# Shaping a minibinder against a PIN domain protein

The target is a PIN domain-containing protein from the TACK group of archaea, and the sequence shown may be one domain of it. The site is mostly helical, with hydrophobic side chains among charged ones. The 77-residue minibinder meets it with its second and third helices. Every structure and binding outcome here is computed, and none is measured.

Target sequence: MVASQKKKEPLKLILDSNSFFIPLEFKIDIFEELKKLLNRNIEFILLSPVKQELEVLSRKNISKKSRYAKFALQLSEKCKTVSIKDFGEPVDDLILRIAKEWNTPVFTNDRTLKKRLRDISVPVIYLRQKSRLDVDGSIS

Starting binder: NEEARDKAEIDALEPRLSSQSRRDVFRIMSPIFLRPDPNADQSPEAVRARRRKARRLMRELAAIMLEEQEEEEAAQQ

In silico complex, binder last:
Amino acid sequence: MVASQKKKEPLKLILDSNSFFIPLEFKIDIFEELKKLLNRNIEFILLSPVKQELEVLSRKNISKKSRYAKFALQLSEKCKTVSIKDFGEPVDDLILRIAKEWNTPVFTNDRTLKKRLRDISVPVIYLRQKSRLDVDGSIS
Amino acid sequence: NEEARDKAEIDALEPRLSSQSRRDVFRIMSPIFLRPDPNADQSPEAVRARRRKARRLMRELAAIMLEEQEEEEAAQQ
Repeated sequence: MVASQKKKEPLKLILDSNSFFIPLEFKIDIFEELKKLLNRNIEFILLSPVKQELEVLSRKNISKKSRYAKFALQLSEKCKTVSIKDFGEPVDDLILRIAKEWNTPVFTNDRTLKKRLRDISVPVIYLRQKSRLDVDGSIS
Repeated sequence: NEEARDKAEIDALEPRLSSQSRRDVFRIMSPIFLRPDPNADQSPEAVRARRRKARRLMRELAAIMLEEQEEEEAAQQ
């Protein structure tokens, strides 16, 4: 008899910077919704260049976006920040490289990044219809 | 102190929020105050620091939600 065994390591999930803006823009608890969607323990991963991108946005002049970025940065503390050597590449290119290297799905609301990730067979979690999270690809 | 000022500001903002805005604030803040990291430092100093931060964030979020509510109301006139 073959039964699915529980007690696997938490699923690692890389979050893009724009995913942290979803709670304020769409009034969604992304961490709870991710756990419900995937029905697993999740280790939320924040790559250090992505965190730096949020930090830069949060320090700009007072604006609606900078206030959102400050809140997004605070939400990002729910993630494990992982130091990644930055070779001067754009942040999206770094996400693609690391997600493929680690064989790790990505949560993003950026349609261009999603297409690029799917083109290299990385599963993507995204916001559908401004209301719920969905998966494109297979997460095992 | 800063924590007392943040609380007073929250208390001043809360009555001005609609029921929907209050529900939104609760939903957005849930990851911060309802589900703490079980491995977090439990010393009294660390707990107080997290409480101060959460209260500051609540104040900031309430202000954001009120501004959005007022913008929506103005746009409908």

Each design mutates the reference, meaning the best binder so far, and is compared with it.

## Design 1: R27K + P31D

In binder helix 2, R27 hydrogen-bonds to the backbone of target K27, while P31 rests against target D29, F31 and K78. Predicted binding is greatly reduced. The lysine loses that hydrogen bond, and the aspartate touches only target D29, where like charges may repel. Neither mutation is kept.

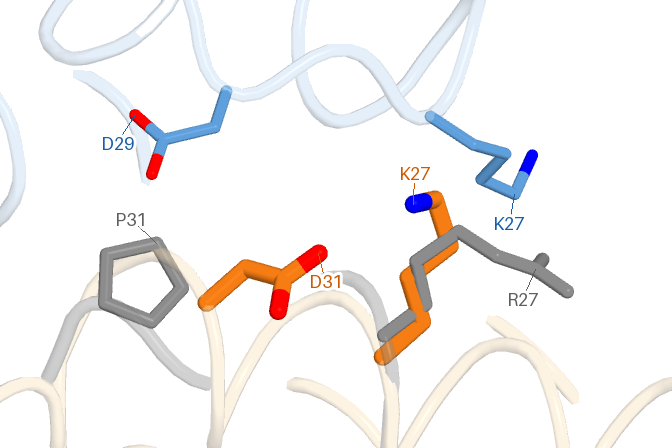
R27K and P31D near target K27 and D29, with the old binder laid onto the new pose (old side chains gray, new orange, target blue). The close-ups each come from a single predicted structure, whose polar contacts are dashed; some don't hold up in repeat predictions, and the text doesn't count them.

## Design 2: R5E + K7L + A63E

Binder R5 and K7, in helix 1, have no stable target contact, and A63 in helix 3 grazes target R67. The design ranks lower and is dropped. E63 still only grazes that arginine, so the contacts do not explain the loss.

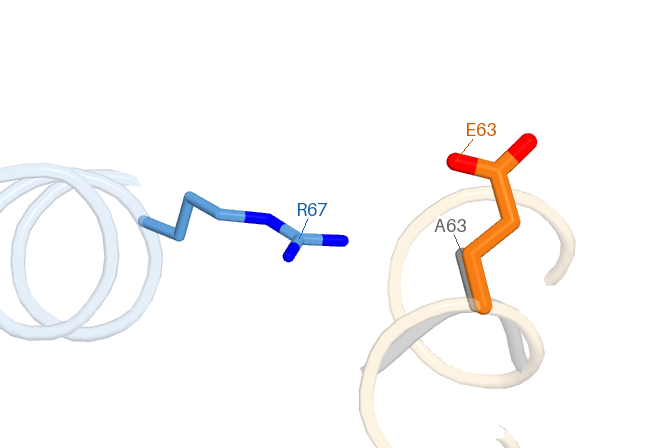
A63E beside target R67.

## Design 3: N1S + P31S + R52A

Of these binder residues, only P31 engages the target, at D29, F31 and K78. The result is a predicted loss, and the reference stands. Serine hydrogen-bonds to target D29 but leaves target F31, and binder R35 loses its salt bridge to D29, plausibly a poor exchange.

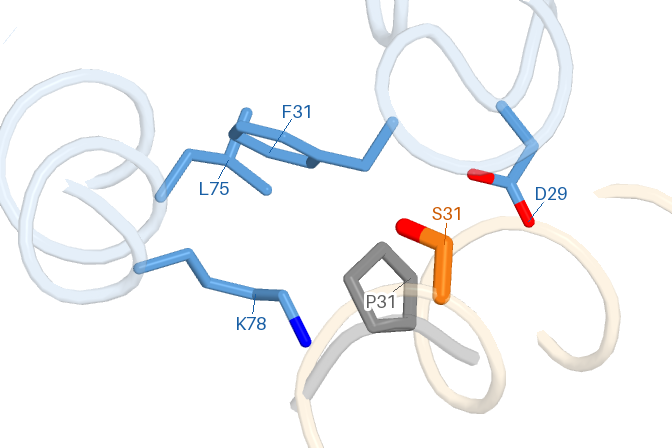
P31S with target D29, F31, L75 and K78.

## Design 4: D24W + L57Y + M65D

Binder D24 (helix 2) and M65 (helix 3) lie against target K27, while L57 (helix 3) covers target F71 and Q74. This design scores far below the reference and is discarded. The model cannot place it reliably, so crowding by the larger rings is only a guess.

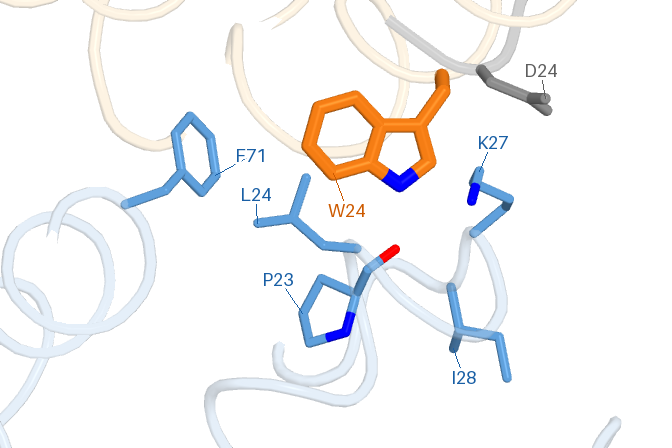
D24W laid onto the reference pose, near target P23, L24, K27 and F71.

## Design 5: I28W + K53R + I64Q

Binder I28 nestles among target P23, L24, K27 and F71. In helix 3, K53 bonds to target Q74 and E77, and I64 touches target R67. A large predicted loss rules the set out. The pose shifts, tryptophan retains only target K27, and arginine lacks the salt bridge to target E77. The tryptophan may be too bulky here.

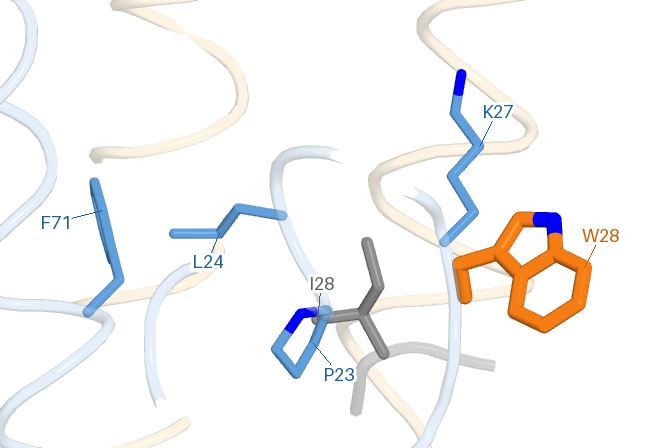
I28W with target P23, L24, K27 and F71.

## Design 6: P31W + I32L + E68W

Binder P31 meets target D29, F31 and K78, I32 touches target L75, and E68 bonds to target K27, K64 and Y68. Predicted binding is essentially unchanged, so the reference stays. In a shifted pose, L32 takes over the proline's contacts, W31 hydrogen-bonds to target D29, and W68 lies on target K64, R67 and Y68. New packing may offset the lost salt bridges.

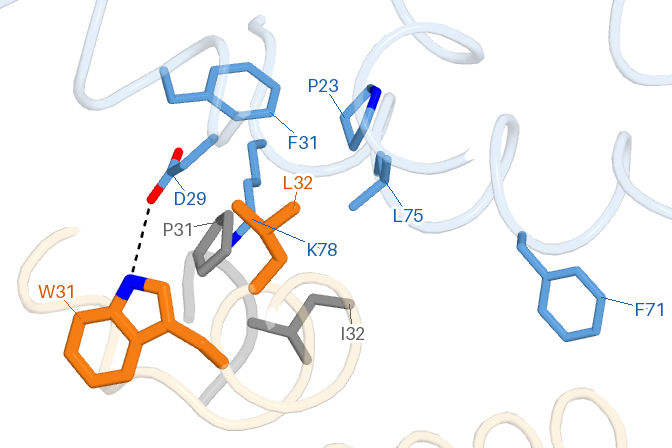
P31W and I32L near target D29, F31, L75 and K78.

## Design 7: L57R + M65D + E68Q

Along binder helix 3, L57 touches target F71 and Q74, M65 touches target K27, and E68 pairs with target K27 and K64. The variant ranks far lower and is set aside. No dependable pose emerges. Charging two hydrophobic contact positions is a possible cause.

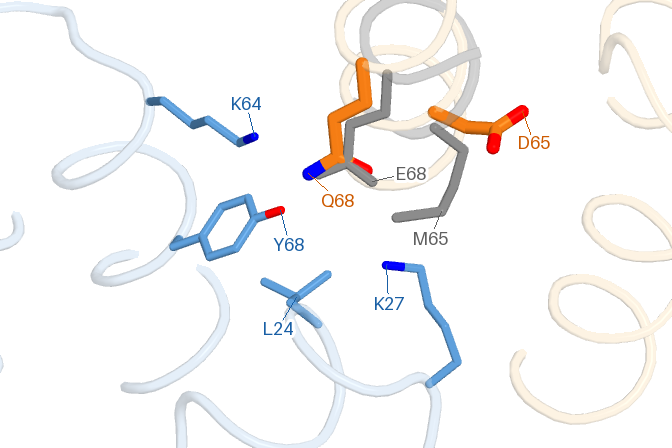
M65D and E68Q laid onto the reference pose, near target L24, K27, K64 and Y68.

## Design 8: N1S + R22K

Neither the binder's terminal N1 nor R22 in helix 2 holds a target contact. Predicted binding is improved, and this design becomes the reference.

The new residues make no lasting contact either, but the pose shifts. Binder S21 now hydrogen-bonds to target K27, and V25 meets target L24 and K27. Binder I28 leaves target L24 and F71, and R27 loses its hydrogen bond. The new seating may explain the gain, though how the mutations cause it is unclear.

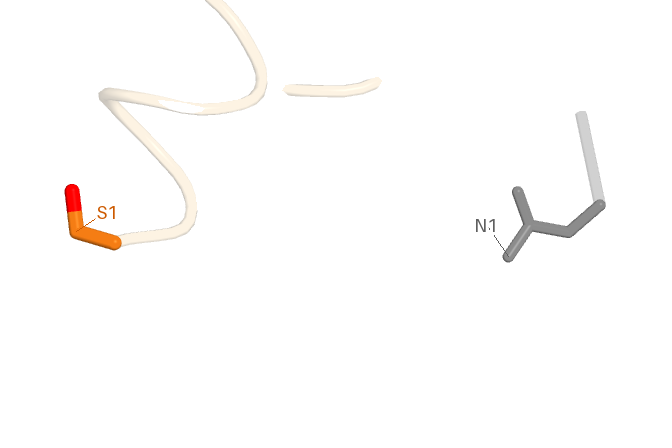
N1S, with the old binder laid onto the new pose and no target residue close enough to draw.

## Design 9: S21Y + D24Q + F33L

Binder S21 and D24 contact target K27, and F33, further along helix 2, sits against target F71, Q74 and L75. By the model, this variant is much less likely to bind, and it is dropped. Q24 hydrogen-bonds to the backbone of target L24, but Y21 disengages and L33 merely brushes target L75. Leucine may be too small to replace the ring.

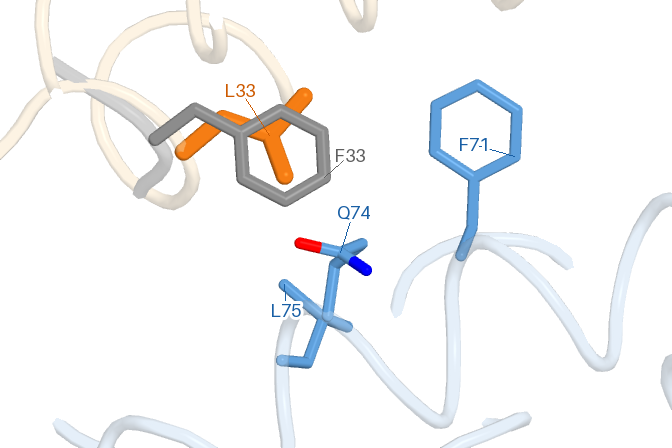
F33L facing target F71, Q74 and L75.

## Design 10: M29W + K53Q + L57H

Binder M29 fits against target P23, L24 and L75, K53 bonds to target Q74 and E77, and L57 covers target F71 and Q74. The predicted loss is large, and nothing is kept. W29 has no stable contact, H57 leaves target F71, and Q53 trades a salt bridge for a hydrogen bond. Lost hydrophobic packing probably contributes.

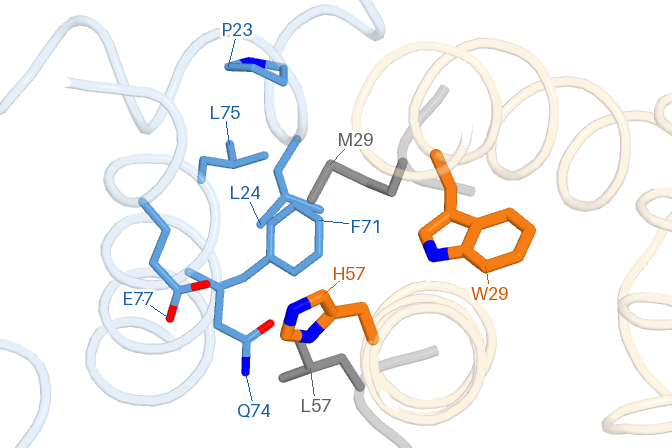
M29W and L57H near target P23, L24, F71, Q74 and L75.

## Design 11: S21D + V25T

Binder S21 hydrogen-bonds to target K27, and V25 touches target L24 and K27. The design ranks about level with the reference and is not adopted. Aspartate forms a salt bridge with target K27, while threonine hydrogen-bonds to that lysine and the backbone of target L24. These bonds may only repay the cost of displacing water.

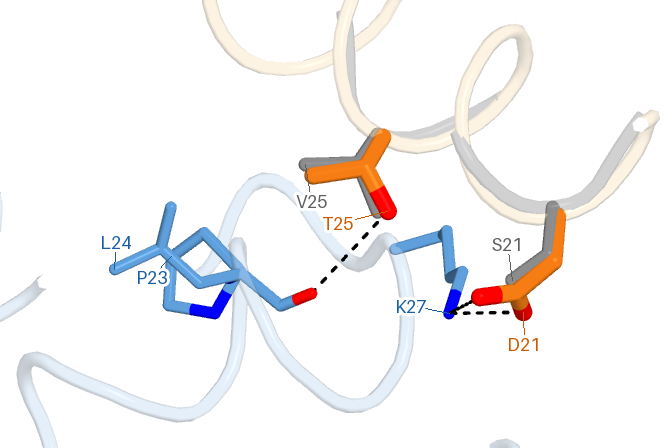
S21D and V25T beside target P23, L24 and K27.

## Design 12: V25Y + F33Q + E68D

Binder V25 touches target L24 and K27, F33 covers target F71, Q74 and L75, and E68 bonds to target K64 and Y68. Predicted binding is sharply reduced, leaving the reference in place. The pose moves, and both Y25 and Q33 disengage. D68 pairs with target K27 and K64, which apparently cannot make up for the missing packing.

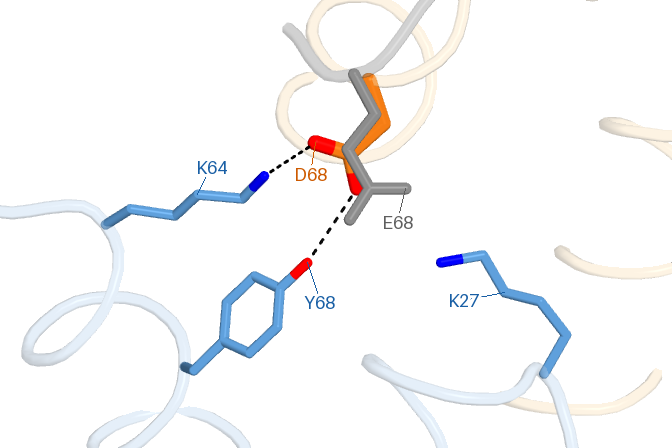
E68D near target K27, K64 and Y68, with the old binder laid onto the new pose.

## Design 13: V25T + S30A + P31I

Binder V25 rests on target L24 and K27, while S30 and P31 have no regular partner in this pose. The design scores above the reference and replaces it. T25 stays on target L24, A30 remains free, and I31 grazes target D29. The contacts offer little explanation, but replacing serine and proline may stabilize helix 2.

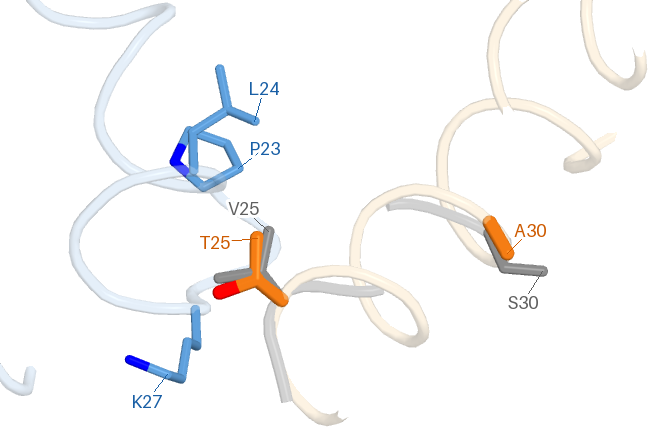
V25T and S30A with target P23, L24 and K27.

## Design 14: R16K + M65L

Binder R16 in helix 1 makes no stable contact, and M65 skims target Y68. Predicted binding is about the same, so neither mutation carries forward. Leucine skims the same ring, and both swaps conserve side-chain character, which may be why they are tolerated.

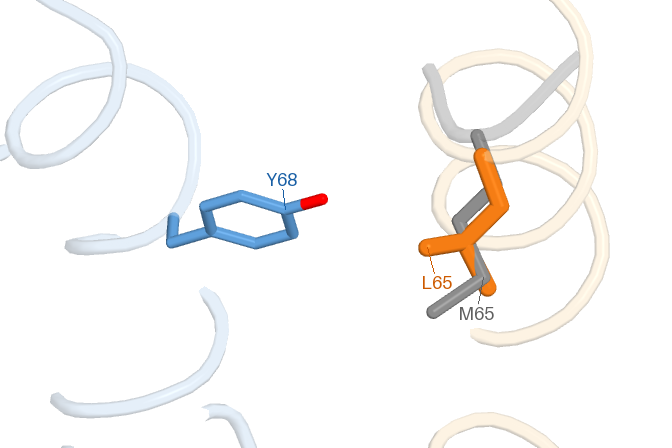
M65L beside target Y68.

## Design 15: L34F + A54K + A62L

Binder L34 (helix 2), A54 and A62 (helix 3) all lack consistent target contacts. Together the mutations give a predicted gain and form the new reference. Only K54 reaches the target, lightly, at Q74. Binder L57 gains target K70, while K53 loses its hydrogen bond to target Q74. The larger side chains might brace the binder's helices, but the contacts leave the cause open.

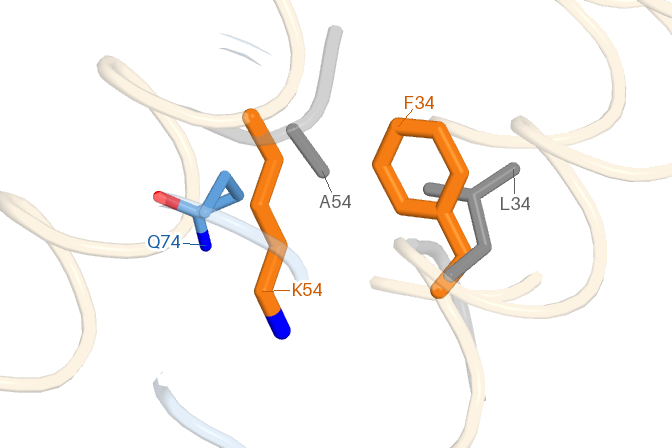
L34F and A54K with target Q74.

## Design 16: I28F + F33M + E60V

Binder I28 touches target K27, F33 covers target F71, Q74 and L75, and E60 in helix 3 pairs with target K70. The variant ranks much lower and is discarded. F28 adds contacts, but M33 keeps only target Q74, and valine cannot form the salt bridge. These losses seem to outweigh the extra packing.

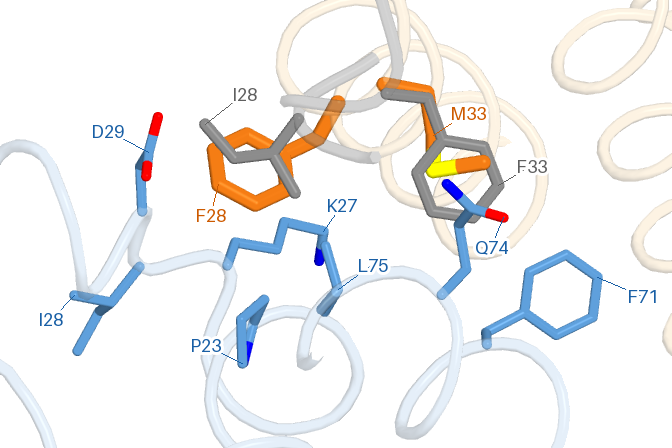
I28F and F33M near target P23, K27, F71, Q74 and L75.

## Design 17: T25Q + I28L + E67D

Binder T25 touches target L24, I28 touches target K27, and E67 pairs with target R67. The design scores far below the reference, which stays. D67 preserves the salt bridge, but Q25 moves to target K27, L28 hardly reaches it, and binder M29 leaves target L75. Disturbed seating of helix 2 is the likelier cause.

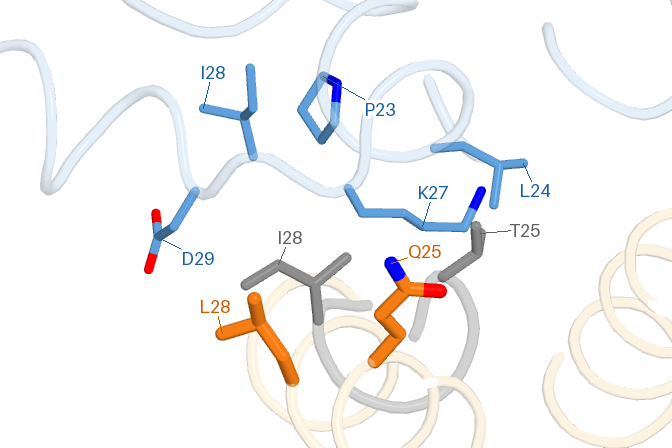
T25Q and I28L near target P23, L24, K27 and D29.

## Design 18: K54R + L61Y + E67R

In binder helix 3, K54 brushes target Q74, L61 lies on target Y68 and F71, and E67 pairs with target R67. The model finds binding far less likely, and the set is dropped. R54 disengages, while Y61 keeps its partners and adds target L24. Binder R67 now faces target R67, so repulsion probably contributes.

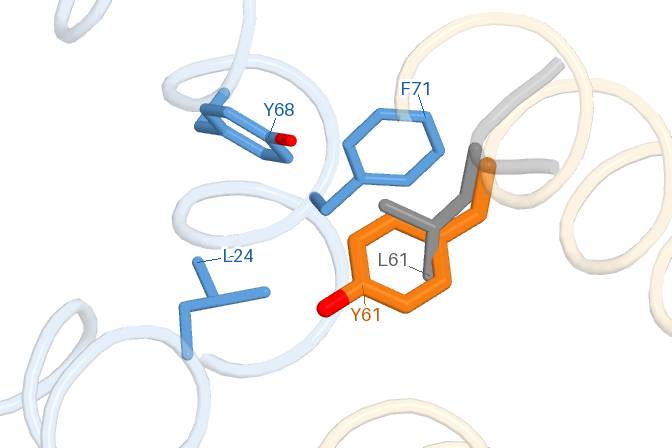
L61Y among target L24, Y68 and F71.

## The resulting binder

Design 15 is the best overall, ranking far higher than the start, with a confidently predicted interface. It carries N1S + R22K + V25T + S30A + P31I + L34F + A54K + A62L.

Final binder: SEEARDKAEIDALEPRLSSQSKRDTFRIMAIIFFRPDPNADQSPEAVRARRRKKRRLMRELLAIMLEEQEEEEAAQQ

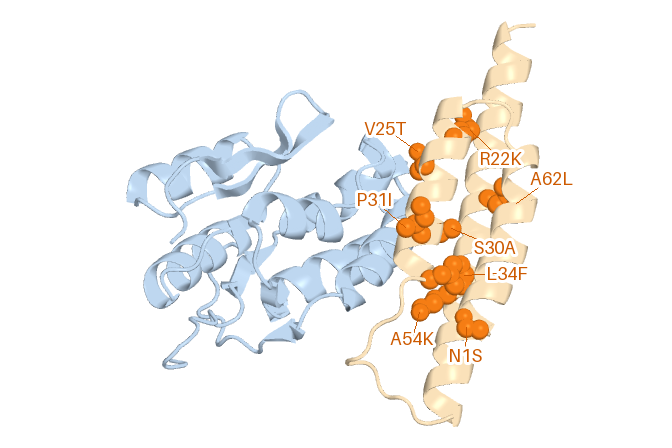
The final complex, with the target pale blue, the binder pale orange and side chains that differ from the start as orange spheres.

## What this target wants

The predictions favor a hydrophobic center. On binder helix 2, M29, I32 and the aromatic F33 together cover target P23, L24, F31, F71 and L75. On helix 3, the aliphatic L57, L61 and I64 converge on target F71. A compact valine or threonine at binder position 25 suits target L24, and binder S21, D24 and I28 hold target K27.

Around this center, the model favors complementary charges: binder R35 opposite target D29, and binder E60, E67 and E68 opposite target K70, R67 and K64, respectively.

The predictions argue against replacing binder I28, F33 or L57, putting bulky residues at 25 or 29, placing aspartate at 65, or reversing the charge at 67. Because the mutations come in groups, each of these warnings is an inference. The predicted gains come from designs that keep the central side chains and mostly alter positions at the edge of the interface or outside it.